# Side-chain replacements in a minibinder against a Pelosinus protein

The starting design was a helical minibinder of 64 residues, set against the pathogenesis-related transcriptional factor and ERF protein from Pelosinus. All structures and binding outcomes described here were computed, and none was measured in an experiment.

Target sequence: MRNEYEVRGNVTVIFLQRKDGSKMEARISTSKLEKVQAIDGKFYPMWHKRKQTFYARCDLKISVARVKCTMLHRVIAEPGKGQHTTHLNDDGLDCVDSNLMNVAPFIKTKDAIKQAIPVKRPTSGTKGVTFHTASKRWAATVFHQGKRYCLGYKAEEADAVKLVLDFRKEKGIK

Starting binder: DQEVVSIIEEYVEYSNEINDPKVRQLARDFRDFMRKNPGKTARDFYEYLKKNDPEFVDELDDNI

Structure prediction before any mutation:
Amino acid sequence: MRNEYEVRGNVTVIFLQRKDGSKMEARISTSKLEKVQAIDGKFYPMWHKRKQTFYARCDLKISVARVKCTMLHRVIAEPGKGQHTTHLNDDGLDCVDSNLMNVAPFIKTKDAIKQAIPVKRPTSGTKGVTFHTASKRWAATVFHQGKRYCLGYKAEEADAVKLVLDFRKEKGIK
Amino acid sequence: DQEVVSIIEEYVEYSNEINDPKVRQLARDFRDFMRKNPGKTARDFYEYLKKNDPEFVDELDDNI
């Protein structure tokens, strides 16, 4: 991997450069950093219209005439044959292990969760605050003017809510 | 679009192991296309599907 990155404890941030020179952030579990570093390429943000989110995509040159593409979420989750990787919080740049699930062809995230265990995930009343069940931590994320801001992970919901609310107040966001 | 072509190739190659009705039908349609169009590629089949069954192409795109 040729991207800049920053290790932030158990989460590593990978910086994705857009064509206009601005940067976006993807998140991975730090335990997966070595696997991602082994990829011979640079990840860039790709907008997925139907999913209404960005993915981190890398184009691997196989030969002079052939290019293979791969997605960061698939590098991390290593789906089996026919499976695809889905994001539990619908954020395609949140590739932390607890946010990824491999599912059969054409299975939606909602249906896969329903089939596995009919247990309601803890939810926040605050937009941008999402619980990650495997790590038992709250993710704080804000989308503003086409830009995604990764504010961090907190053990307590209230601390993640504070990150979101303080950021919105600072930037003048409702 | 190369992401969807890659999915088609995987589904065709492993259709028996995947054991999904839509994947099996895709594999049959691919083999029929290739038999009727010698020398064409999985990319050509993708373009054929895009014209003739765009909703199914959208479903494949959701599996990226």

The binder's N-terminus lay against target strands carrying Arg57, Cys69 and Met71, and its first helix ran past the target's loop residues Lys81 and Gly82. Helices 1, 2 and 4 gathered around Pro105 and Phe106 in another target loop. Helix 4 also reached the target's His48, Arg50, Lys51 and His84.

Each variant was made from the best design so far, called the incumbent, and compared with it.

## 1. Y11R

Computed binding went up with Y11R, and this variant became the incumbent. In helix 1, the binder's Tyr11 had packed against the target's Gly82, Pro105 and Phe106. Arginine gave up Phe106, kept Pro105 and formed a hydrogen bond to the Gly82 backbone. A long, flexible donor may suit this loop better than a rigid ring.

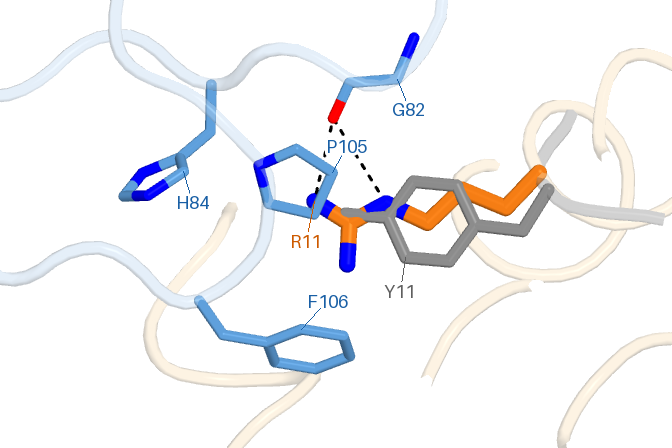
Y11R, with the old side chain in gray, the new one in orange, and the target's Gly82, His84, Pro105 and Phe106 in blue. The close-ups each come from a single predicted structure, whose polar contacts are dashed; the text counts only contacts that most of the models share.

## 2. E59F

The E59F variant was predicted to bind far worse and was dropped. The binder's Glu59, in helix 4, had rested against the target's Phe106. Although two aromatic rings can pack well together, the variant could not be placed reliably on the target. The added bulk or the lost charge may have been responsible.

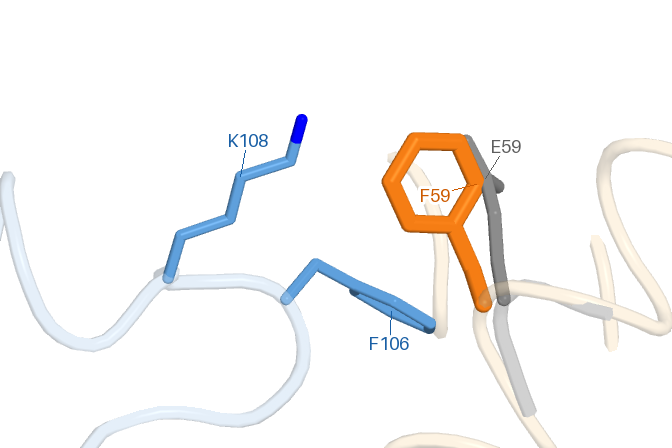
E59F beside the target's Phe106 and Lys108.

## 3. R11L+N63T

Predicted affinity was much lower for R11L+N63T, so the incumbent stayed. The binder's Arg11 had hydrogen-bonded to the backbone of the target's Gly82, while Asn63 in helix 4 had bonded to the target's His84 and Phe106 backbone. A leucine side chain cannot form hydrogen bonds, and threonine has less reach than asparagine. No dependable complex emerged, and this variant could not separate the two effects.

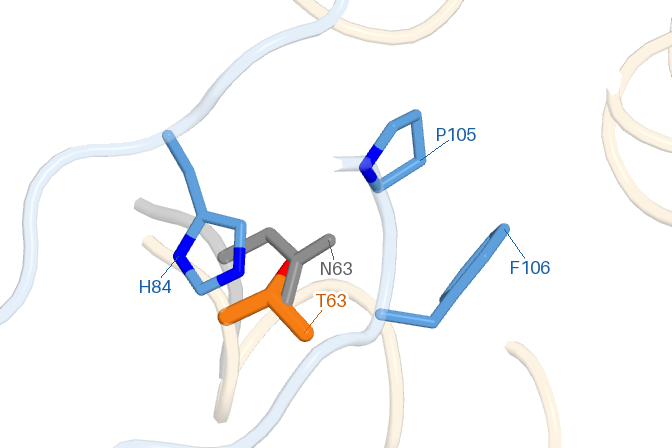
N63T, with the variant overlaid on the earlier design's pose near the target's His84, Pro105 and Phe106.

## 4. D62P

D62P sent computed binding sharply down and was discarded. The binder's Asp62 had formed a salt bridge with the target's Arg50 and leaned on Lys51. Proline removes both the charge and the backbone NH used in helical hydrogen bonding, so it may also have distorted the end of helix 4. The modelled arrangement was too uncertain to confirm this.

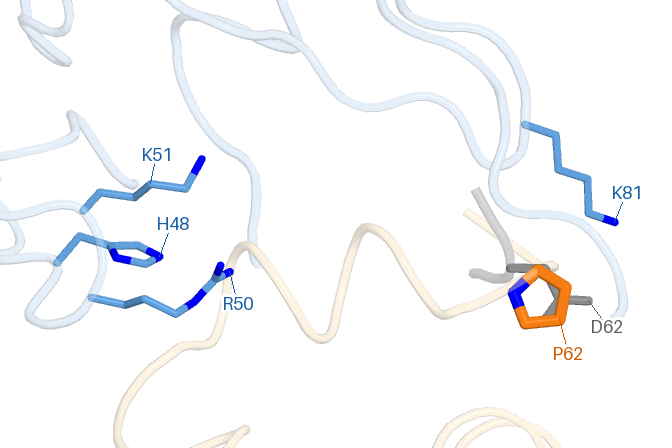
D62P with the target's His48, Arg50, Lys51 and Lys81.

## 5. S6Q

With S6Q, predicted affinity was higher, and the replacement joined Y11R in the incumbent. The binder's Ser6, in helix 1, had only grazed the target's Cys69. The longer glutamine reached that strand residue's backbone and hydrogen-bonded to it. This bond apparently outweighed a loss nearby, where the binder's Glu3 stopped packing against the target's Arg57 and Cys69.

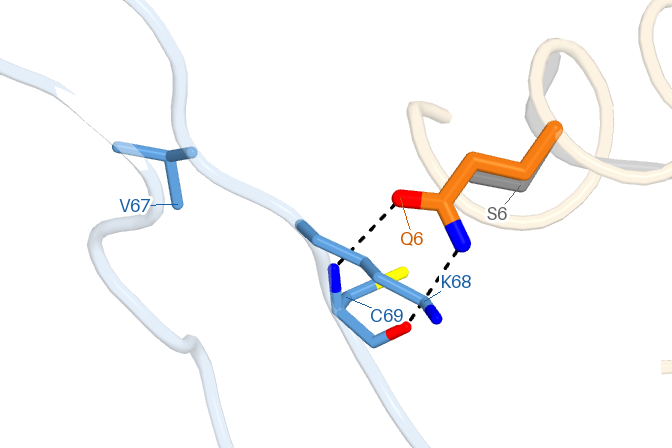
S6Q next to the target's Val67, Lys68 and Cys69.

## 6. D58P

Computed binding fell steeply with D58P, which was not kept. In helix 4, the binder's Asp58 had lain against the target's Arg50 and formed a salt bridge with it. The proline variant had no well-defined position on the target. Loss of the charge pair and strain in the helix were both plausible causes.

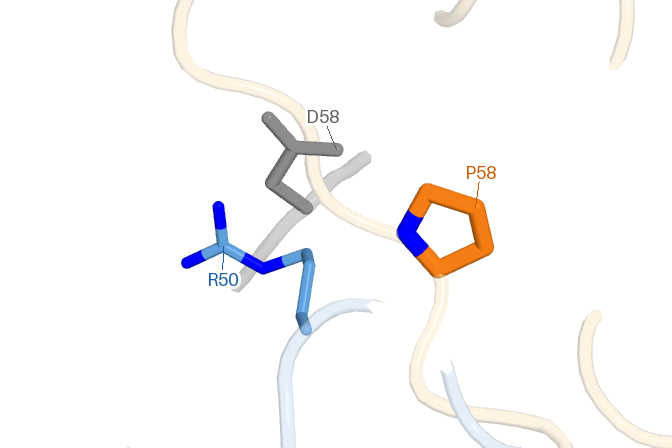
D58P, superposed on the earlier design's pose beside the target's Arg50.

## 7. E10D

E10D was predicted to bind much worse, leaving the incumbent unchanged. The binder's Glu10, in helix 1, had brushed the target's Gly80, Lys81 and Gly82, whereas aspartate held no consistent contact. The charge was the same, which pointed to shorter reach or aspartate's weaker preference for helices. Such faint contacts did not by themselves explain so large a drop.

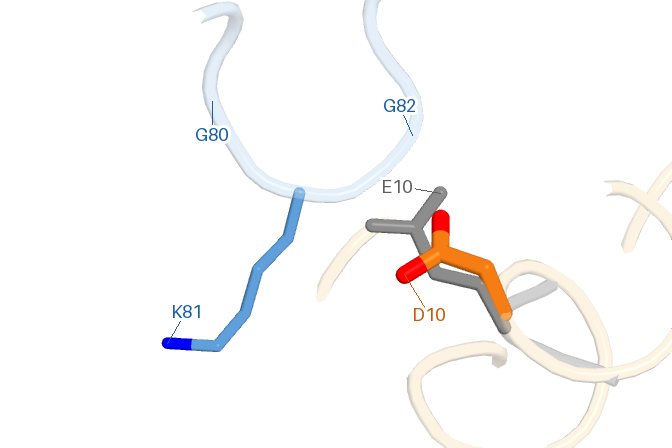
E10D near the target's Gly80, Lys81 and Gly82.

## 8. D1L+E3P

The pair D1L+E3P raised computed binding, and both replacements were carried forward. At the binder's N-terminus, Asp1 had made no lasting contact. Leu1 packed against the target's Asp59, Val67, Lys68 and Cys69, and its backbone hydrogen-bonded to Arg57. The binder's Pro3 gave up glutamate's salt bridge to the target's Arg57, but packed against that residue and Cys69 while retaining Met71.

Elsewhere, the binder's Asp20 gained contact with the target's Pro105, while its Gln2 and Ile64 lost their packing on the target's Cys69 and His48, respectively. Nonpolar side chains probably covered these strands better than acids did, and proline is readily tolerated at the start of a helix. Neither replacement could be credited alone.

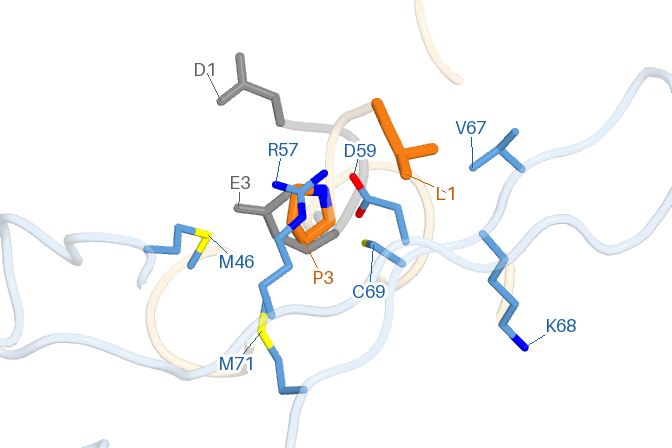
D1L+E3P among target residues including Arg57, Asp59, Val67, Lys68, Cys69 and Met71.

## 9. E10H

Predicted affinity was far lower with E10H, and the variant was set aside. The binder's Glu10 had only skimmed the target's Lys81 and Gly82, yet with histidine the binder had no convincing placement. Since aspartate had also fared badly, glutamate's length and negative charge may both have mattered near the lysine, though the contacts did not establish this.

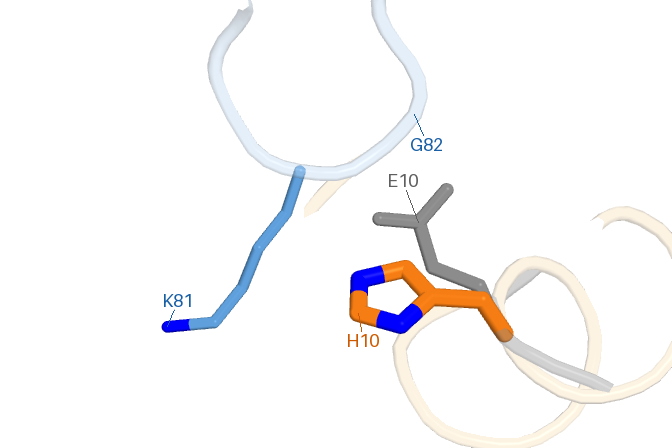
E10H, laid over the earlier design's pose by the target's Lys81 and Gly82.

## 10. E17M+E59N

E17M+E59N brought a large fall in computed binding and was rejected. The binder's Glu17, in helix 1, had formed a salt bridge with the target's Lys81, and its Glu59 had packed against the target's Phe106. Both replacements removed negative charge, possibly weakening attraction to a target rich in lysine and arginine. The resulting complex was uncertain, as was each replacement's share of the loss.

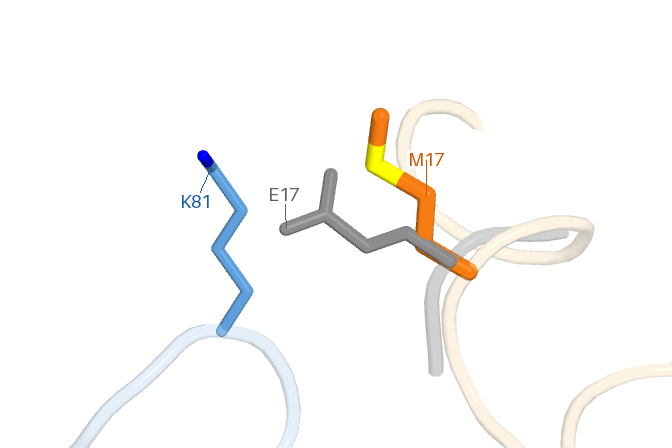
E17M, with the variant superposed on the earlier design's pose at the target's Lys81.

## 11. D20W

The binder carrying D20W was predicted to bind far worse, and the incumbent stood. Its Asp20, in the loop between helices 1 and 2, had touched the target's Pro105. Tryptophan often stacks on proline, but here no reliable arrangement was found. The large ring may have crowded the site, or the binder's loop may have depended on aspartate for its shape.

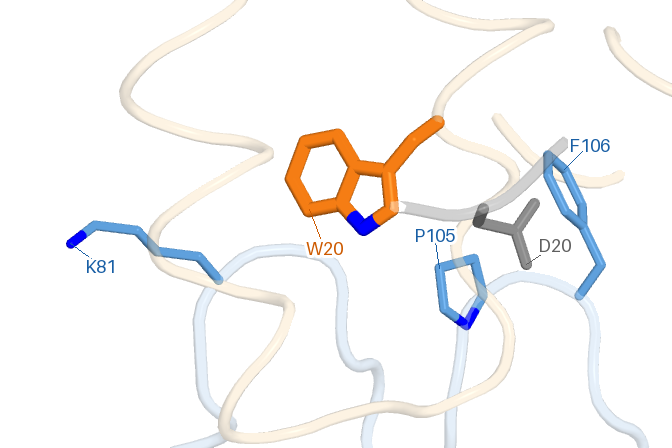
D20W, overlaid on the earlier design's pose with the target's Lys81, Pro105 and Phe106.

## 12. D62E

D62E lowered predicted affinity greatly and was not retained. The binder's Asp62 had paired with the target's Arg50 and packed against Lys51. Glutamate kept the charge and added only a methylene group, yet the binder's position became doubtful. Together with D62P, this suggested that the site required a carboxylate at aspartate's particular distance from the backbone.

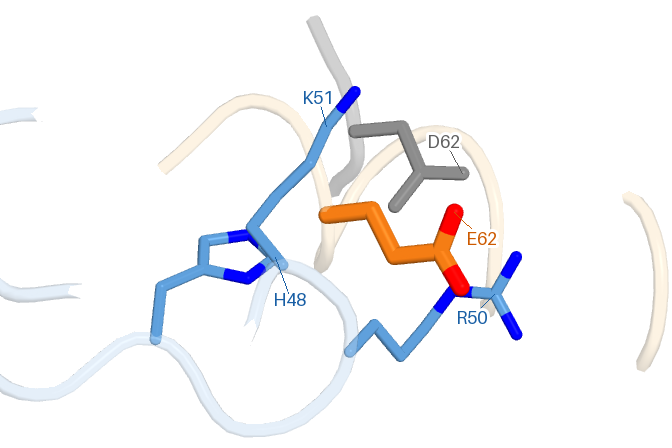
D62E beside the target's His48, Arg50 and Lys51.

## 13. L60H

Computed binding went far down with L60H, so leucine stayed. In helix 4, the binder's Leu60 had offered a nonpolar surface to the target's Phe106. Histidine is flatter and more polar, and probably suited that environment poorly. Its own contacts could not be read from the uncertain model.

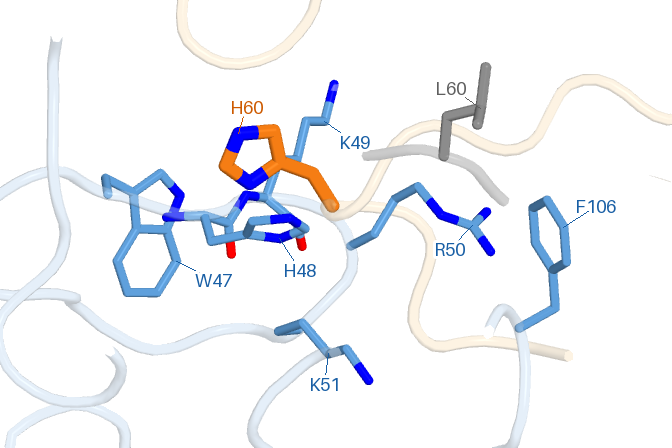
L60H, placed on the earlier design's pose near the target's Trp47 to Lys51 and Phe106.

## 14. N63L

For N63L, predicted affinity was much lower, and the incumbent was kept. The binder's Asn63 had packed against the target's His84 and Phe106, hydrogen-bonding to the former and to the backbone of the latter. Its own backbone had bonded to the target's Arg74. Leucine is similar in size but lacks the amide, and the variant found no trustworthy fit. Filling the space was apparently not enough.

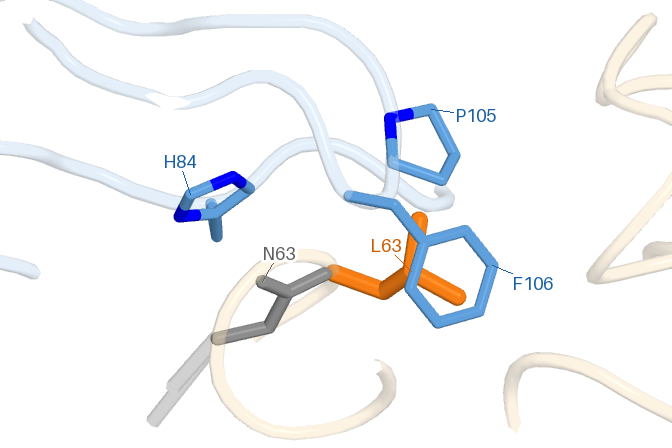
N63L, superposed on the earlier design's pose by the target's His84, Pro105 and Phe106.

## 15. Q2L+E59L

Q2L+E59L was predicted to bind worse and was passed over. Binder position 2 had no persistent target contact before or after, and Leu59 packed against the target's Phe106 as glutamate had. The binder's Arg11 and Val23 gained packing on the target's Gly82 and Phe106, respectively, while its Asp20 lost the target's Pro105.

These shifts did not clearly explain the decline. Loss of charge at binder position 59 was consistent with every variant there, although Q2L may also have contributed.

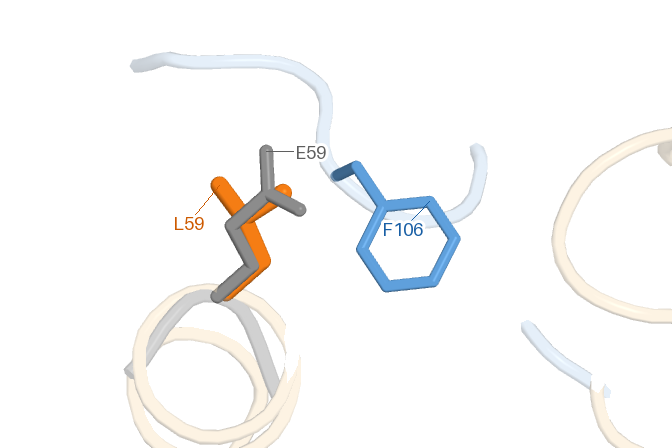
E59L next to the target's Phe106.

## 16. N63T

On its own, N63T cut computed binding severely and was dropped. The hydrogen bonds from the binder's Asn63 to the target's Arg74, His84 and Phe106 disappeared, leaving threonine in light contact with His84 and Pro105. The binder shifted, and its Gln6 no longer packed against the target's Lys68. As with leucine, the missing amide was the likely cause. N63T could therefore have accounted for the result of variant 3, leaving the effect of R11L unknown.

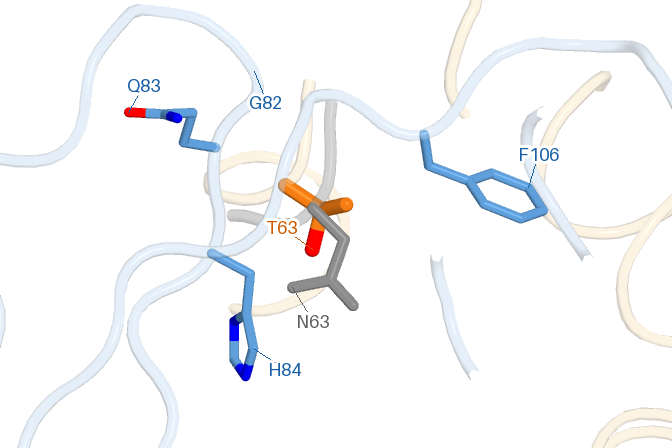
N63T, with the old binder laid onto the new pose near the target's Gly82, Gln83, His84 and Phe106.

## 17. F56W

Predicted affinity was lower with F56W, so phenylalanine remained. Both rings packed from the binder's helix 4 against the target's Phe106, and the binder's Arg11 even gained packing on the target's Gly82. The contacts gave no clear reason for the loss, though the larger indole may have fitted less comfortably.

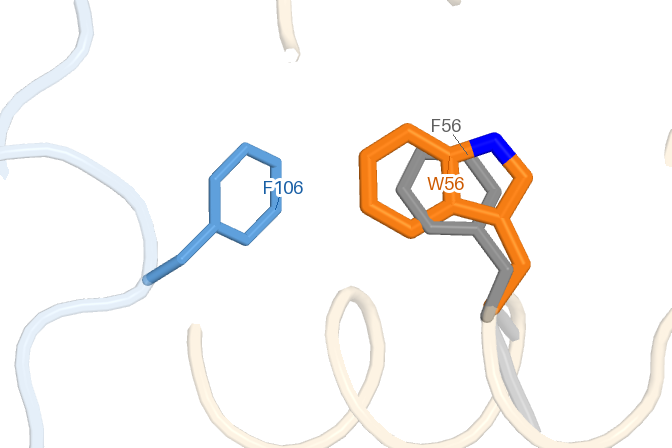
F56W beside the target's Phe106.

## 18. E17L

With E17L, computed binding dropped a long way, and the incumbent held. Leucine could not reproduce the salt bridge between the binder's Glu17 and the target's Lys81, and the complex became poorly defined. Together with the earlier variant containing E17M, this suggested that a nonpolar side chain could not stand in for the charge pair.

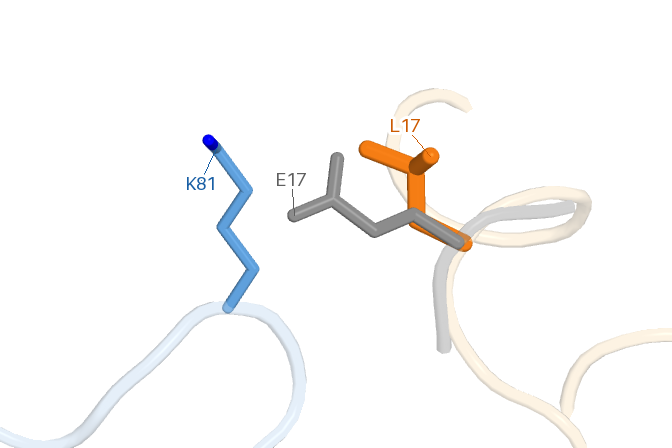
E17L, overlaid on the earlier design's pose at the target's Lys81.

## The final design and what the predictions favored

The best design carried D1L+E3P+S6Q+Y11R. It was predicted to bind far better than the starting design, and its interface was modelled with confidence.

Final binder: LQPVVQIIEERVEYSNEINDPKVRQLARDFRDFMRKNPGKTARDFYEYLKKNDPEFVDELDDNI

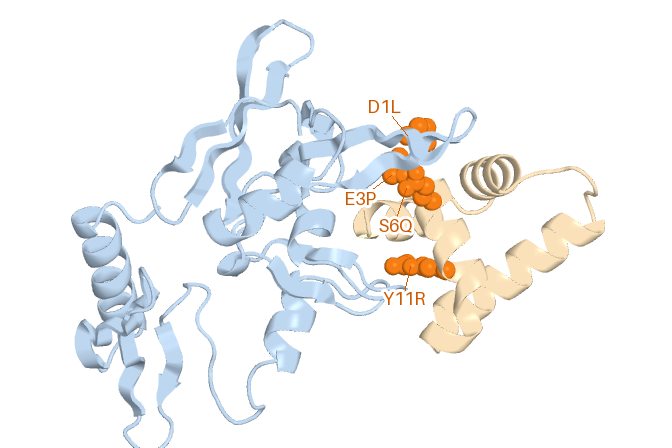
The whole final complex, with the target in pale blue, the binder in pale orange and the side chains that differ from the start as orange spheres.

Along the target's strands around Cys69, the predictions favored nonpolar cover from the binder's Leu1 and Pro3, tested only together. In helix 1 they favored long polar side chains able to reach the target's backbone, with Gln6 bonding to Cys69 and Arg11 to Gly82.

The rest of the modelled interface relied on residues present from the start. The target's Lys81 was paired with the binder's Glu17, and its Arg50 with the binder's Asp58 and Asp62. The target's Phe106 was best served by packing from the binder's Phe56, Glu59 and Leu60, with the amide of Asn63 linking its backbone to the target's His84.

The predictions argued against removing those acids or that amide, placing proline at binder positions 58 or 62, introducing tryptophan at 20 or 56, and putting a polar ring at 60. Even exchanges between aspartate and glutamate at 10 and 62 were costly, so a binder for this target would be expected to need the matching side-chain length as well as the matching charge.